Scientist: The target is a DUF35 domain-containing protein from Pseudomonadota, or possibly one domain of it.

Target sequence: MNSHSIGNGAMPTLTMAGTRPYPPTLSLFTAEFWRALGTGRFQTTHCPQCDRLSFPPKPFCPHCWHRSVQWREILPRGVIYSATTVHAAPKVFRTEAPYQVCIVDLHAGLRIATRLLDDTPTAQALGRKVELAVLAYEDGPLFAARLIPQT

Starting 65-residue minibinder: MNEELEEVIYLLKQIFEKEGIPFEIESIEPKRSENPDIIIYRLTVKGKDKKGEEKYIIDIYFKKN

Predicted starting complex, target first:
């Protein structure tokens, strides 16, 4: 029971209209990630041999090839390492695809790519603190990063 | 291509492919930044549609260490 960390570690949830624009591929192993995400928790796999986290979750360690991994809930906060701007043709803009992606160094020691929800100039996003948020669609969750206000 | 750029491209490919966005890199060029602490790489990415090829541009921003 993780009662002391749930309120501080829980991801904020944003209600989204409609169904997920890119629903995940179903997998028995990755179902645990999606189940936890739906409850506001970011879980991924940890290797007991090399002590590293991995994302996306796989039933083996991609770093040292250990055949067993453990699910771990991690703090869904970090710092933007790199950010991108997608300059698309006019036709692509009509699809409403999100075009800003950031590479986040999560404090737990995991680097991931995710959408950046904020409409901040890309250069100004570098080095900013972010938290992951759940995007709650009618057919299930996705996640994205949002900037934590500077104090 | 340096190791840091390769890693970011790998991560971007994973997320864009899940979104159904084509990720076939045609060219990678440095882009001039007015901020000396920022490095920018411009990727020209090739997609396809019913008219043949469609290109879009991804600018990848890094802070200098």
């Amino acid at each position: 029971m993780n009662s002391h960390s749930i309120g501080n570690g829980a991801m904020p949830t944003l209600t989204m209209a409609g169904t997920r624009p890119y629903p995940p591929t179903l997998s028995l192993f990755t179902a645990e990630f999606w189940r936890a995400l739906g409850t506001g928790r970011f879980q991924t796999t940890h290797c007991p041999q090399c002590d590293r986290l991995s994302f996306p979750p796989k039933p083996f360690c991609p770093h040292c090839w250990h055949r067993s991994v453990q699910w771990r809930e991690i703090l869904p906060r970090g710092v933007i390492y790199s950010a991108t701007t997608v300059h698309a043709a006019p036709k692509v803009f009509r699809t409403e695809a999100p075009y800003q992606v950031c590479i986040v160094d999560l404090h737990a020691g995991l680097r991931i790519a995710t959408r950046l929800l904020d409409d901040t100039p890309t250069a100004q996003a570098l080095g900013r603190k972010v938290e992951l948020a759940v995007l709650a669609y009618e057919d299930g969750p996705l996640f994205a990063a949002r900037l934590i206000p500077q104090t | 291509m340096n190791e840091e750029l390769e890693e970011v491209i790998y991560l971007l490919k994973q997320i864009f492919e899940k979104e159904g966005i084509p990720f076939e890199i045609e060219s990678i060029e440095p882009k001039r930044s007015e901020n000396p602490d920022i490095i920018i790489y411009r990727l020209t990415v090739k997609g396809k549609d019913k008219k043949g090829e469609e290109k879009y541009i991804i600018d990848i921003y890094f802070k200098k260490n």

Where does the binder sit?

Colleague: Its helix lies across target strands bearing V101, I103 and A113, while its third strand pairs with the target's S82 to H87 stretch. All structures and outcomes here come from comparing computed predictions, not from measurements. Each candidate is built on the best design so far, the parent.

Scientist: Take I38M, K55Y and Y61N. Binder I38 touches target L126, K55 is free, and Y61 rests on target T122, A123 and L126. Candidate and parent bind about equally: true or false?

Colleague: False; predicted binding is far worse. N61 keeps the backbone pairing but leaves target T122 and A123, so the missing ring may matter.

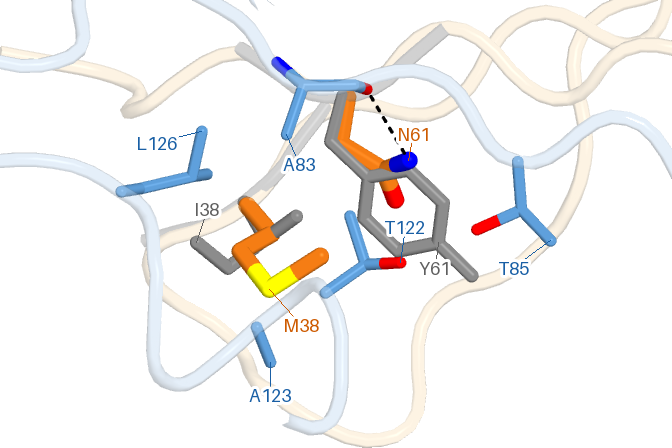
Y61N and I38M, old side chains gray and new ones orange, with target T122, A123 and L126 in blue. In every panel, a dashed line is a polar contact in that particular model; the discussion ignores those that don't recur across predictions.

Scientist: E7V, Y56L and I58F alter a salt bridge to target R111 and strand contacts around target V86. Stronger or weaker?

Colleague: Much weaker, as modelled. V7 meets target I103, L56 moves to target P90, and F58 keeps its partners. Losing the bridge may contribute.

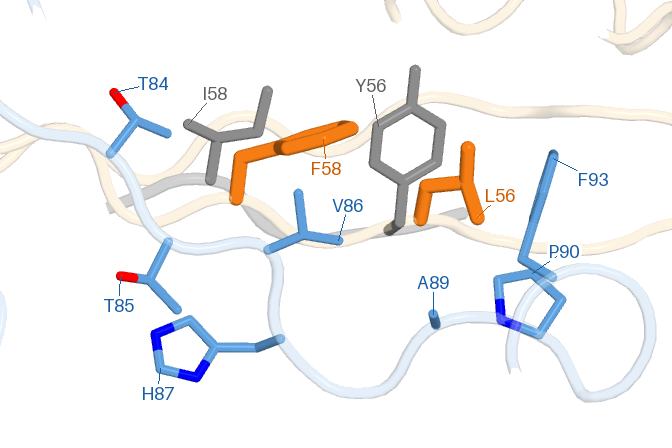
Y56L and I58F beside target T84, V86 and P90.

Scientist: Do E4L, D59H and K63M improve recognition? The originals respectively graze target Y81, bond to T85 and H87, and touch L126.

Colleague: No, predicted recognition worsens greatly. L4 and M63 gain packing on target Y81, but the binder shifts and loses its bridge to R111, perhaps outweighing that.

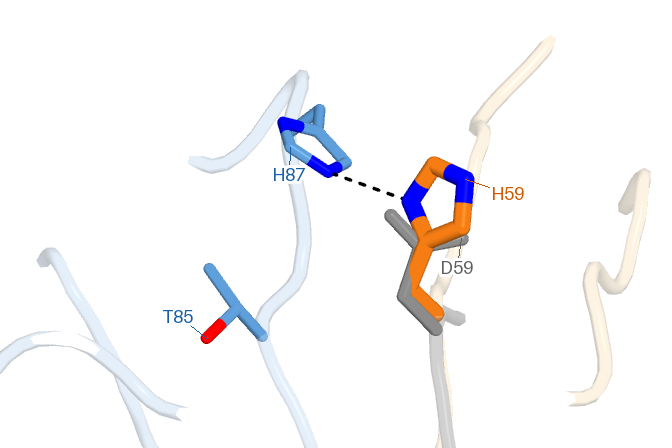
D59H beside target T85 and H87.

Scientist: L12W, D49Y and Y61R change a helix leucine on target T84 and V101, a free loop residue and the strand tyrosine. Binding holds: true or false?

Colleague: False; it is predicted to be far worse. No reliable placement emerges, so contacts cannot explain why.

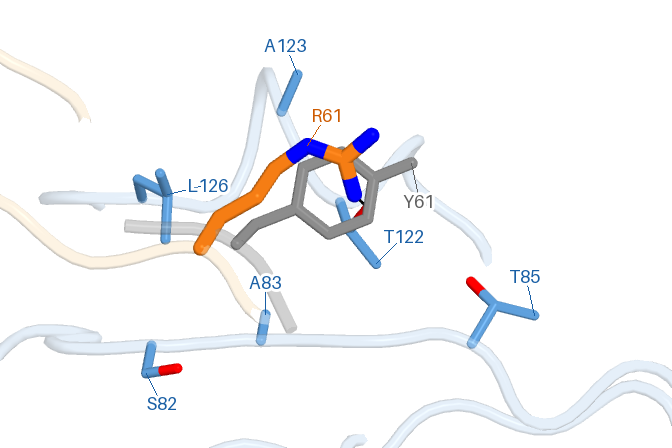
Y61R with target A83, T122 and L126.

Scientist: E7Q, F16T and Y61M replace partners of target R111, V101 and A123. A stronger binder or a weaker one?

Colleague: A far weaker one, computationally. The docking is too uncertain to interpret, though the tyrosine is again missing.

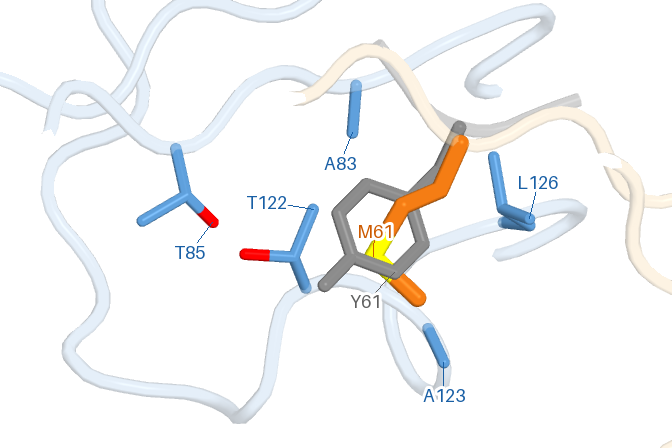
Y61M, overlaid on the parent's pose, near target T122, A123 and L126.

Scientist: Do E4L, R42E and I60V help? Binder E4 and R42 brush target Y81 and H87, and I60 sits on target T84.

Colleague: No, predicted binding falls sharply. L4 takes over from binder V8 against target Y81, E42 makes no lasting contact, and V60 stays put. That hardly explains such a drop.

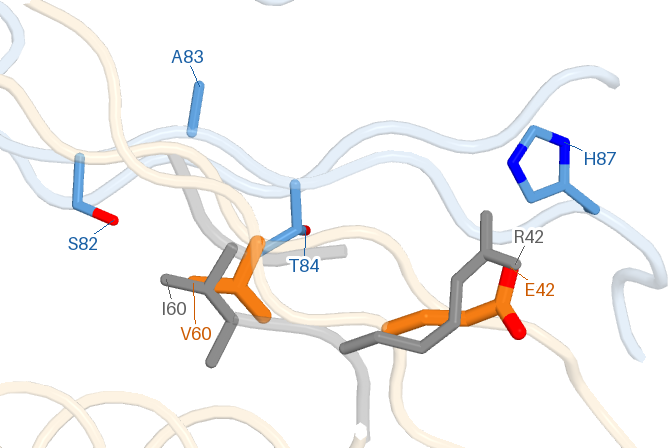
I60V and R42E beside target T84 and H87.

Scientist: F16V, E19M and E54K change residues touching target V101, Y22 and K91. They match the parent: true or false?

Colleague: True, roughly, in the prediction. V16 and K54 disengage, while M19 adds target Y99 and R115, possibly compensating.

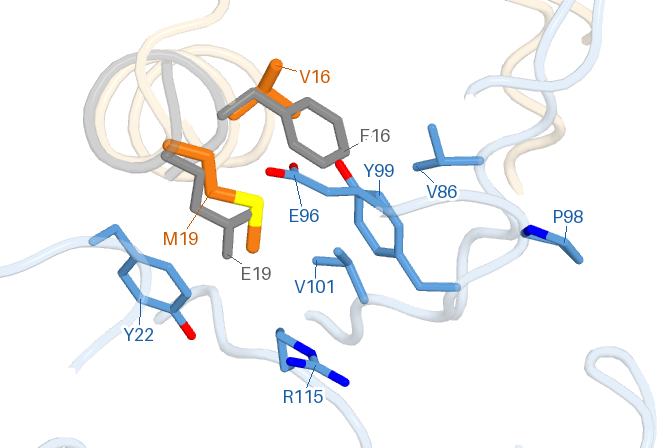
E19M and F16V near target Y22, Y99 and V101.

Scientist: E4R, L12V and E19R alter helix residues facing target Y81, V101 and Y22. Stronger or weaker?

Colleague: Neither; expected binding is equivalent. R4 hydrogen-bonds to target Y81 and R19 forms a salt bridge with target E96, perhaps offsetting the smaller valine's looser fit.

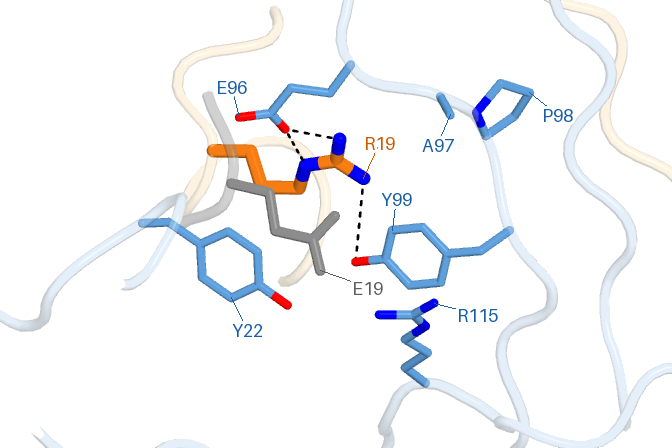
E19R beside target Y22, E96 and Y99.

Scientist: Do I15Y, I25V and I60V improve recognition? Helix residue I15 lies on target A113 and T114, binder I25 is uninvolved, and I60 meets target T84.

Colleague: Yes, predicted recognition improves, and this becomes the parent. Y15 also reaches target V101, while the valines add no contacts. The larger ring plausibly covers the sheet better, though its effect is not isolated.

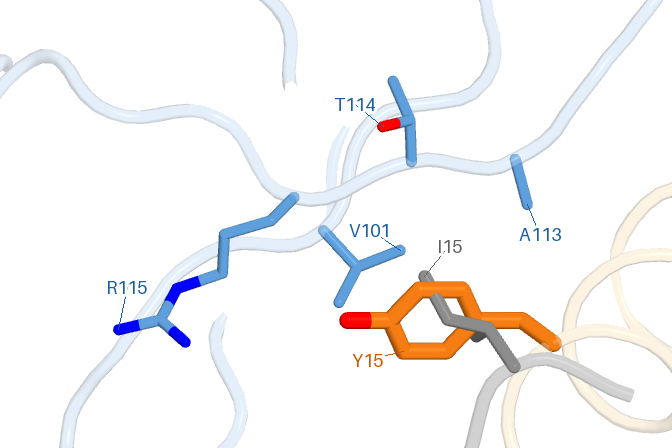
I15Y against target V101, A113 and T114.

Scientist: Consider Q14N, F16Y and I21L. The originals respectively skim target P56, skim Y99, and rest on P90 and F93. Equal binding: true or false?

Colleague: True, approximately, as computed. Y16 hydrogen-bonds to target Y99 and L21 adds target Y22 and V92, while N14 disengages. The extra contacts bring no evident benefit.

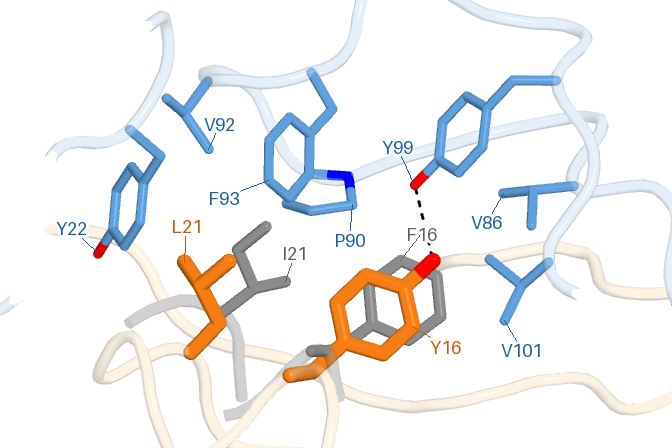
I21L and F16Y near target P90, F93 and Y99.

Scientist: Q14Y, E19T and Y61K replace residues by target P56, Y22 and A123. Stronger or weaker?

Colleague: Weaker, the model says. Y14 settles on target P56, but T19 loses its hydrogen bond to target Y22. K61 bonds to target T122 yet abandons A123 and L126, which probably prefer a broad ring.

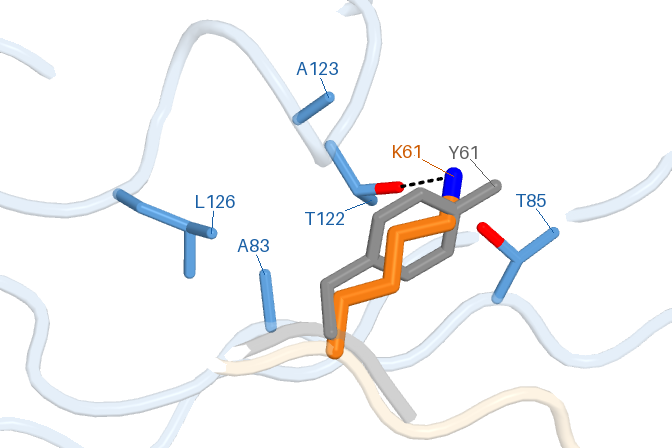
Y61K beside target T122, A123 and L126.

Scientist: Do R42K, D49L and I57L help? The first two originals graze target H87 and K91; binder I57 pairs with target H87 and A88.

Colleague: No; predicted recognition is unaffected. The glancing contacts vanish, but L57 preserves the backbone hydrogen bonds, which likely matter more.

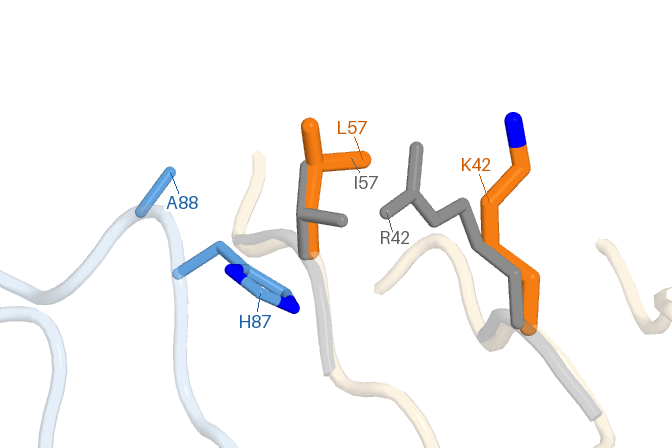
I57L and R42K beside target H87 and A88.

Scientist: E4Q, E19R and F62I change packing on target Y81, Y22 and S82. Binding stays level: true or false?

Colleague: True, as modelled. Q4 hydrogen-bonds to target Y81, R19 retains target Y22, and I62 makes only faint contact, suggesting that ring is dispensable.

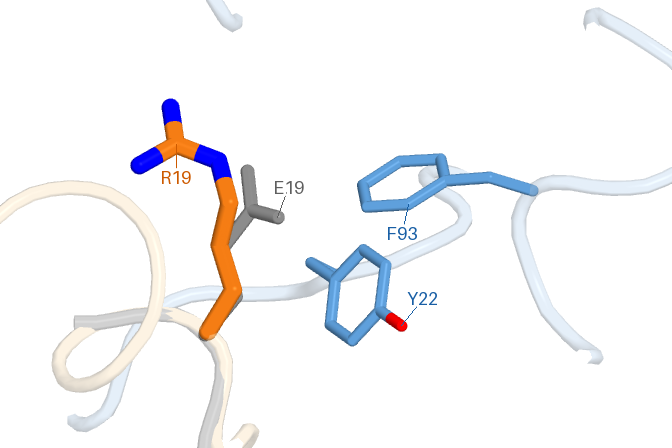
E19R near target Y22 and F93.

Scientist: E4K, E7D and E19F replace partners of target Y81, R111 and Y22. Stronger or weaker?

Colleague: Neither, by prediction. F19 adds target P24 while the shorter D7 scarcely reaches target R111, so gain and loss may cancel.

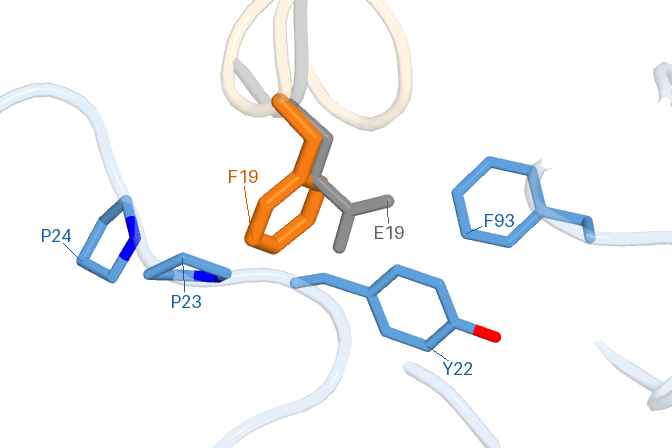
E19F beside target Y22 and P24.

Scientist: Do L11F, L12R and F62Y improve recognition? The leucines cover target I103, R111, T84 and V101; binder F62 touches target Y81 and S82.

Colleague: No, computed recognition is far poorer. F11 keeps its partners and Y62 leaves target Y81. R12 bonds to target T84 and C102, but placing charge against nonpolar V101 and I103 is probably costly.

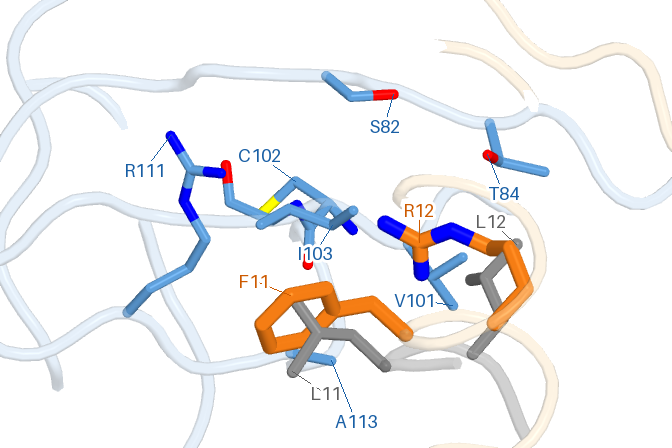
L12R and L11F near target T84, C102 and I103.

Scientist: L12F, E19F and K63L alter residues on target V101, Y22 and L126. They equal the parent: true or false?

Colleague: False; predicted binding drops steeply. F12 adds target I103 and F19 reaches target L142. The contacts give no clear cause, though F12 may be too bulky.

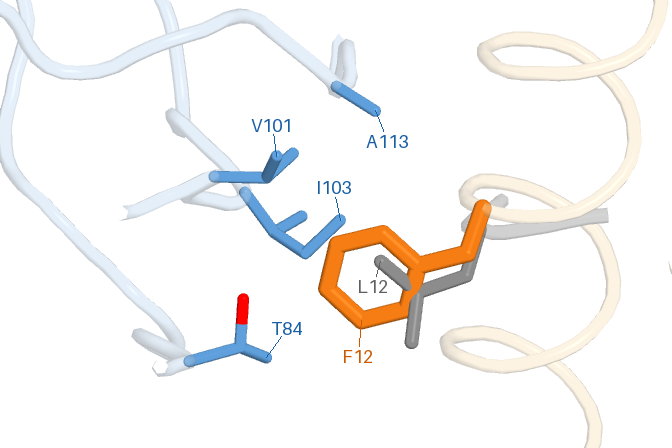
L12F against target T84, V101 and I103.

Scientist: E4K and E7D return with Y15G, replacing the ring on target V101, A113 and T114. Stronger or weaker?

Colleague: Weaker, in the model. Glycine loses those contacts and may loosen the helix. It is the likely cause, since the other replacements are tolerated alongside E19F.

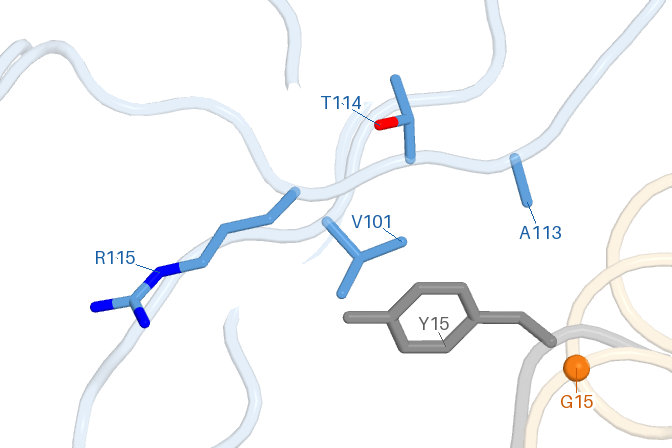
Y15G beside target V101, A113 and T114.

Scientist: Do K18M, E19F and K51E improve recognition? Binder K18 is free, E19 touches target Y22 and F93, and loop residue K51 sits near target K91.

Colleague: Yes, predicted recognition improves, making this the parent. M18 bonds to target T25 through the backbone and nestles among target W34, F55, P56 and F143. F19 covers target Y22, P24, W34 and L142, and E51 removes a like-charge pairing. Both E19F and that charge relief also occur without gains, so I suspect the hydrophobic neighbors work together.

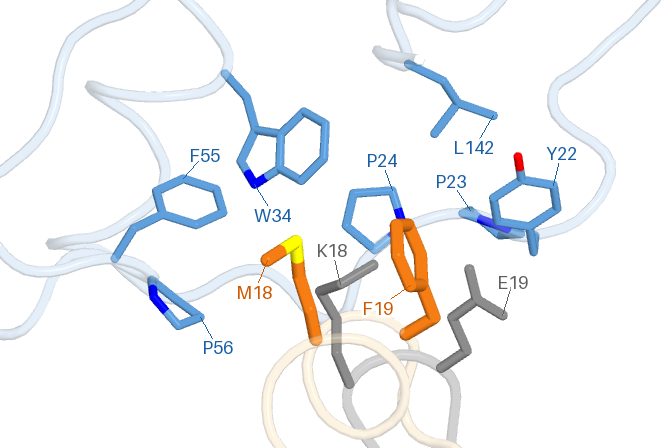
E19F and K18M among target Y22, W34, F55 and L142.

Scientist: L12P, F16P and R42W replace the leucine on target V101 and light contacts with target Y99 and H87. Binding is unchanged: true or false?

Colleague: False; expected binding is far worse. The binder shifts, with P12 on target A113 and P16 on target Y22, and M18 loses its backbone bond. The prolines probably distort the helix.

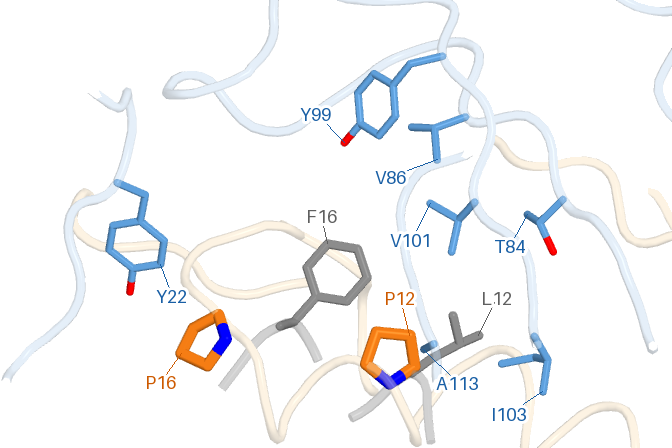
L12P and F16P near target Y22, V101 and A113.

Scientist: Which design is best overall?

Colleague: The one carrying I15Y, K18M, E19F, I25V, K51E and I60V, predicted to bind better than the start, with a confidently modelled interface.

Final sequence: MNEELEEVIYLLKQYFEMFGIPFEVESIEPKRSENPDIIIYRLTVKGKDKEGEEKYIIDVYFKKN

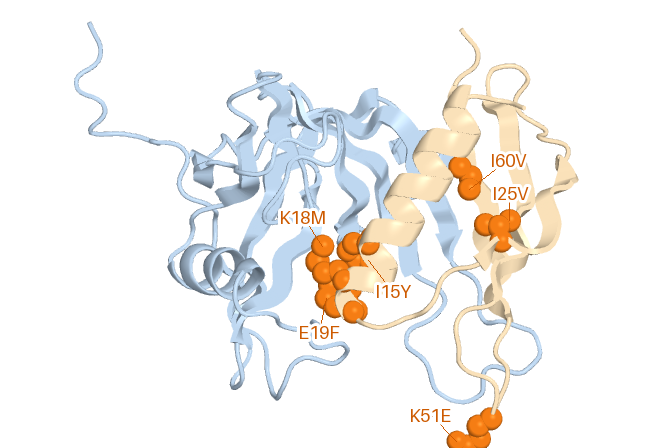
The final complex, target pale blue and binder pale orange, with side chains that differ from the start as orange spheres.

Scientist: What does this target want from a binder?

Colleague: The predictions favor a paired strand beside a helix with a nonpolar face. Binder positions 57, 59 and 61 supply backbone hydrogen bonds, with tyrosine at 61 covering target T122, A123 and L126. On the helix, they favor an acid at 7 near target R111, leucine at 11, a modest aliphatic residue at 12, tyrosine at 15, and methionine and phenylalanine at 18 and 19 around target W34.

They disfavor bulk or charge at 12, helix prolines, and losing either tyrosine. Because the replacements come in groups, each single-position preference remains an inference.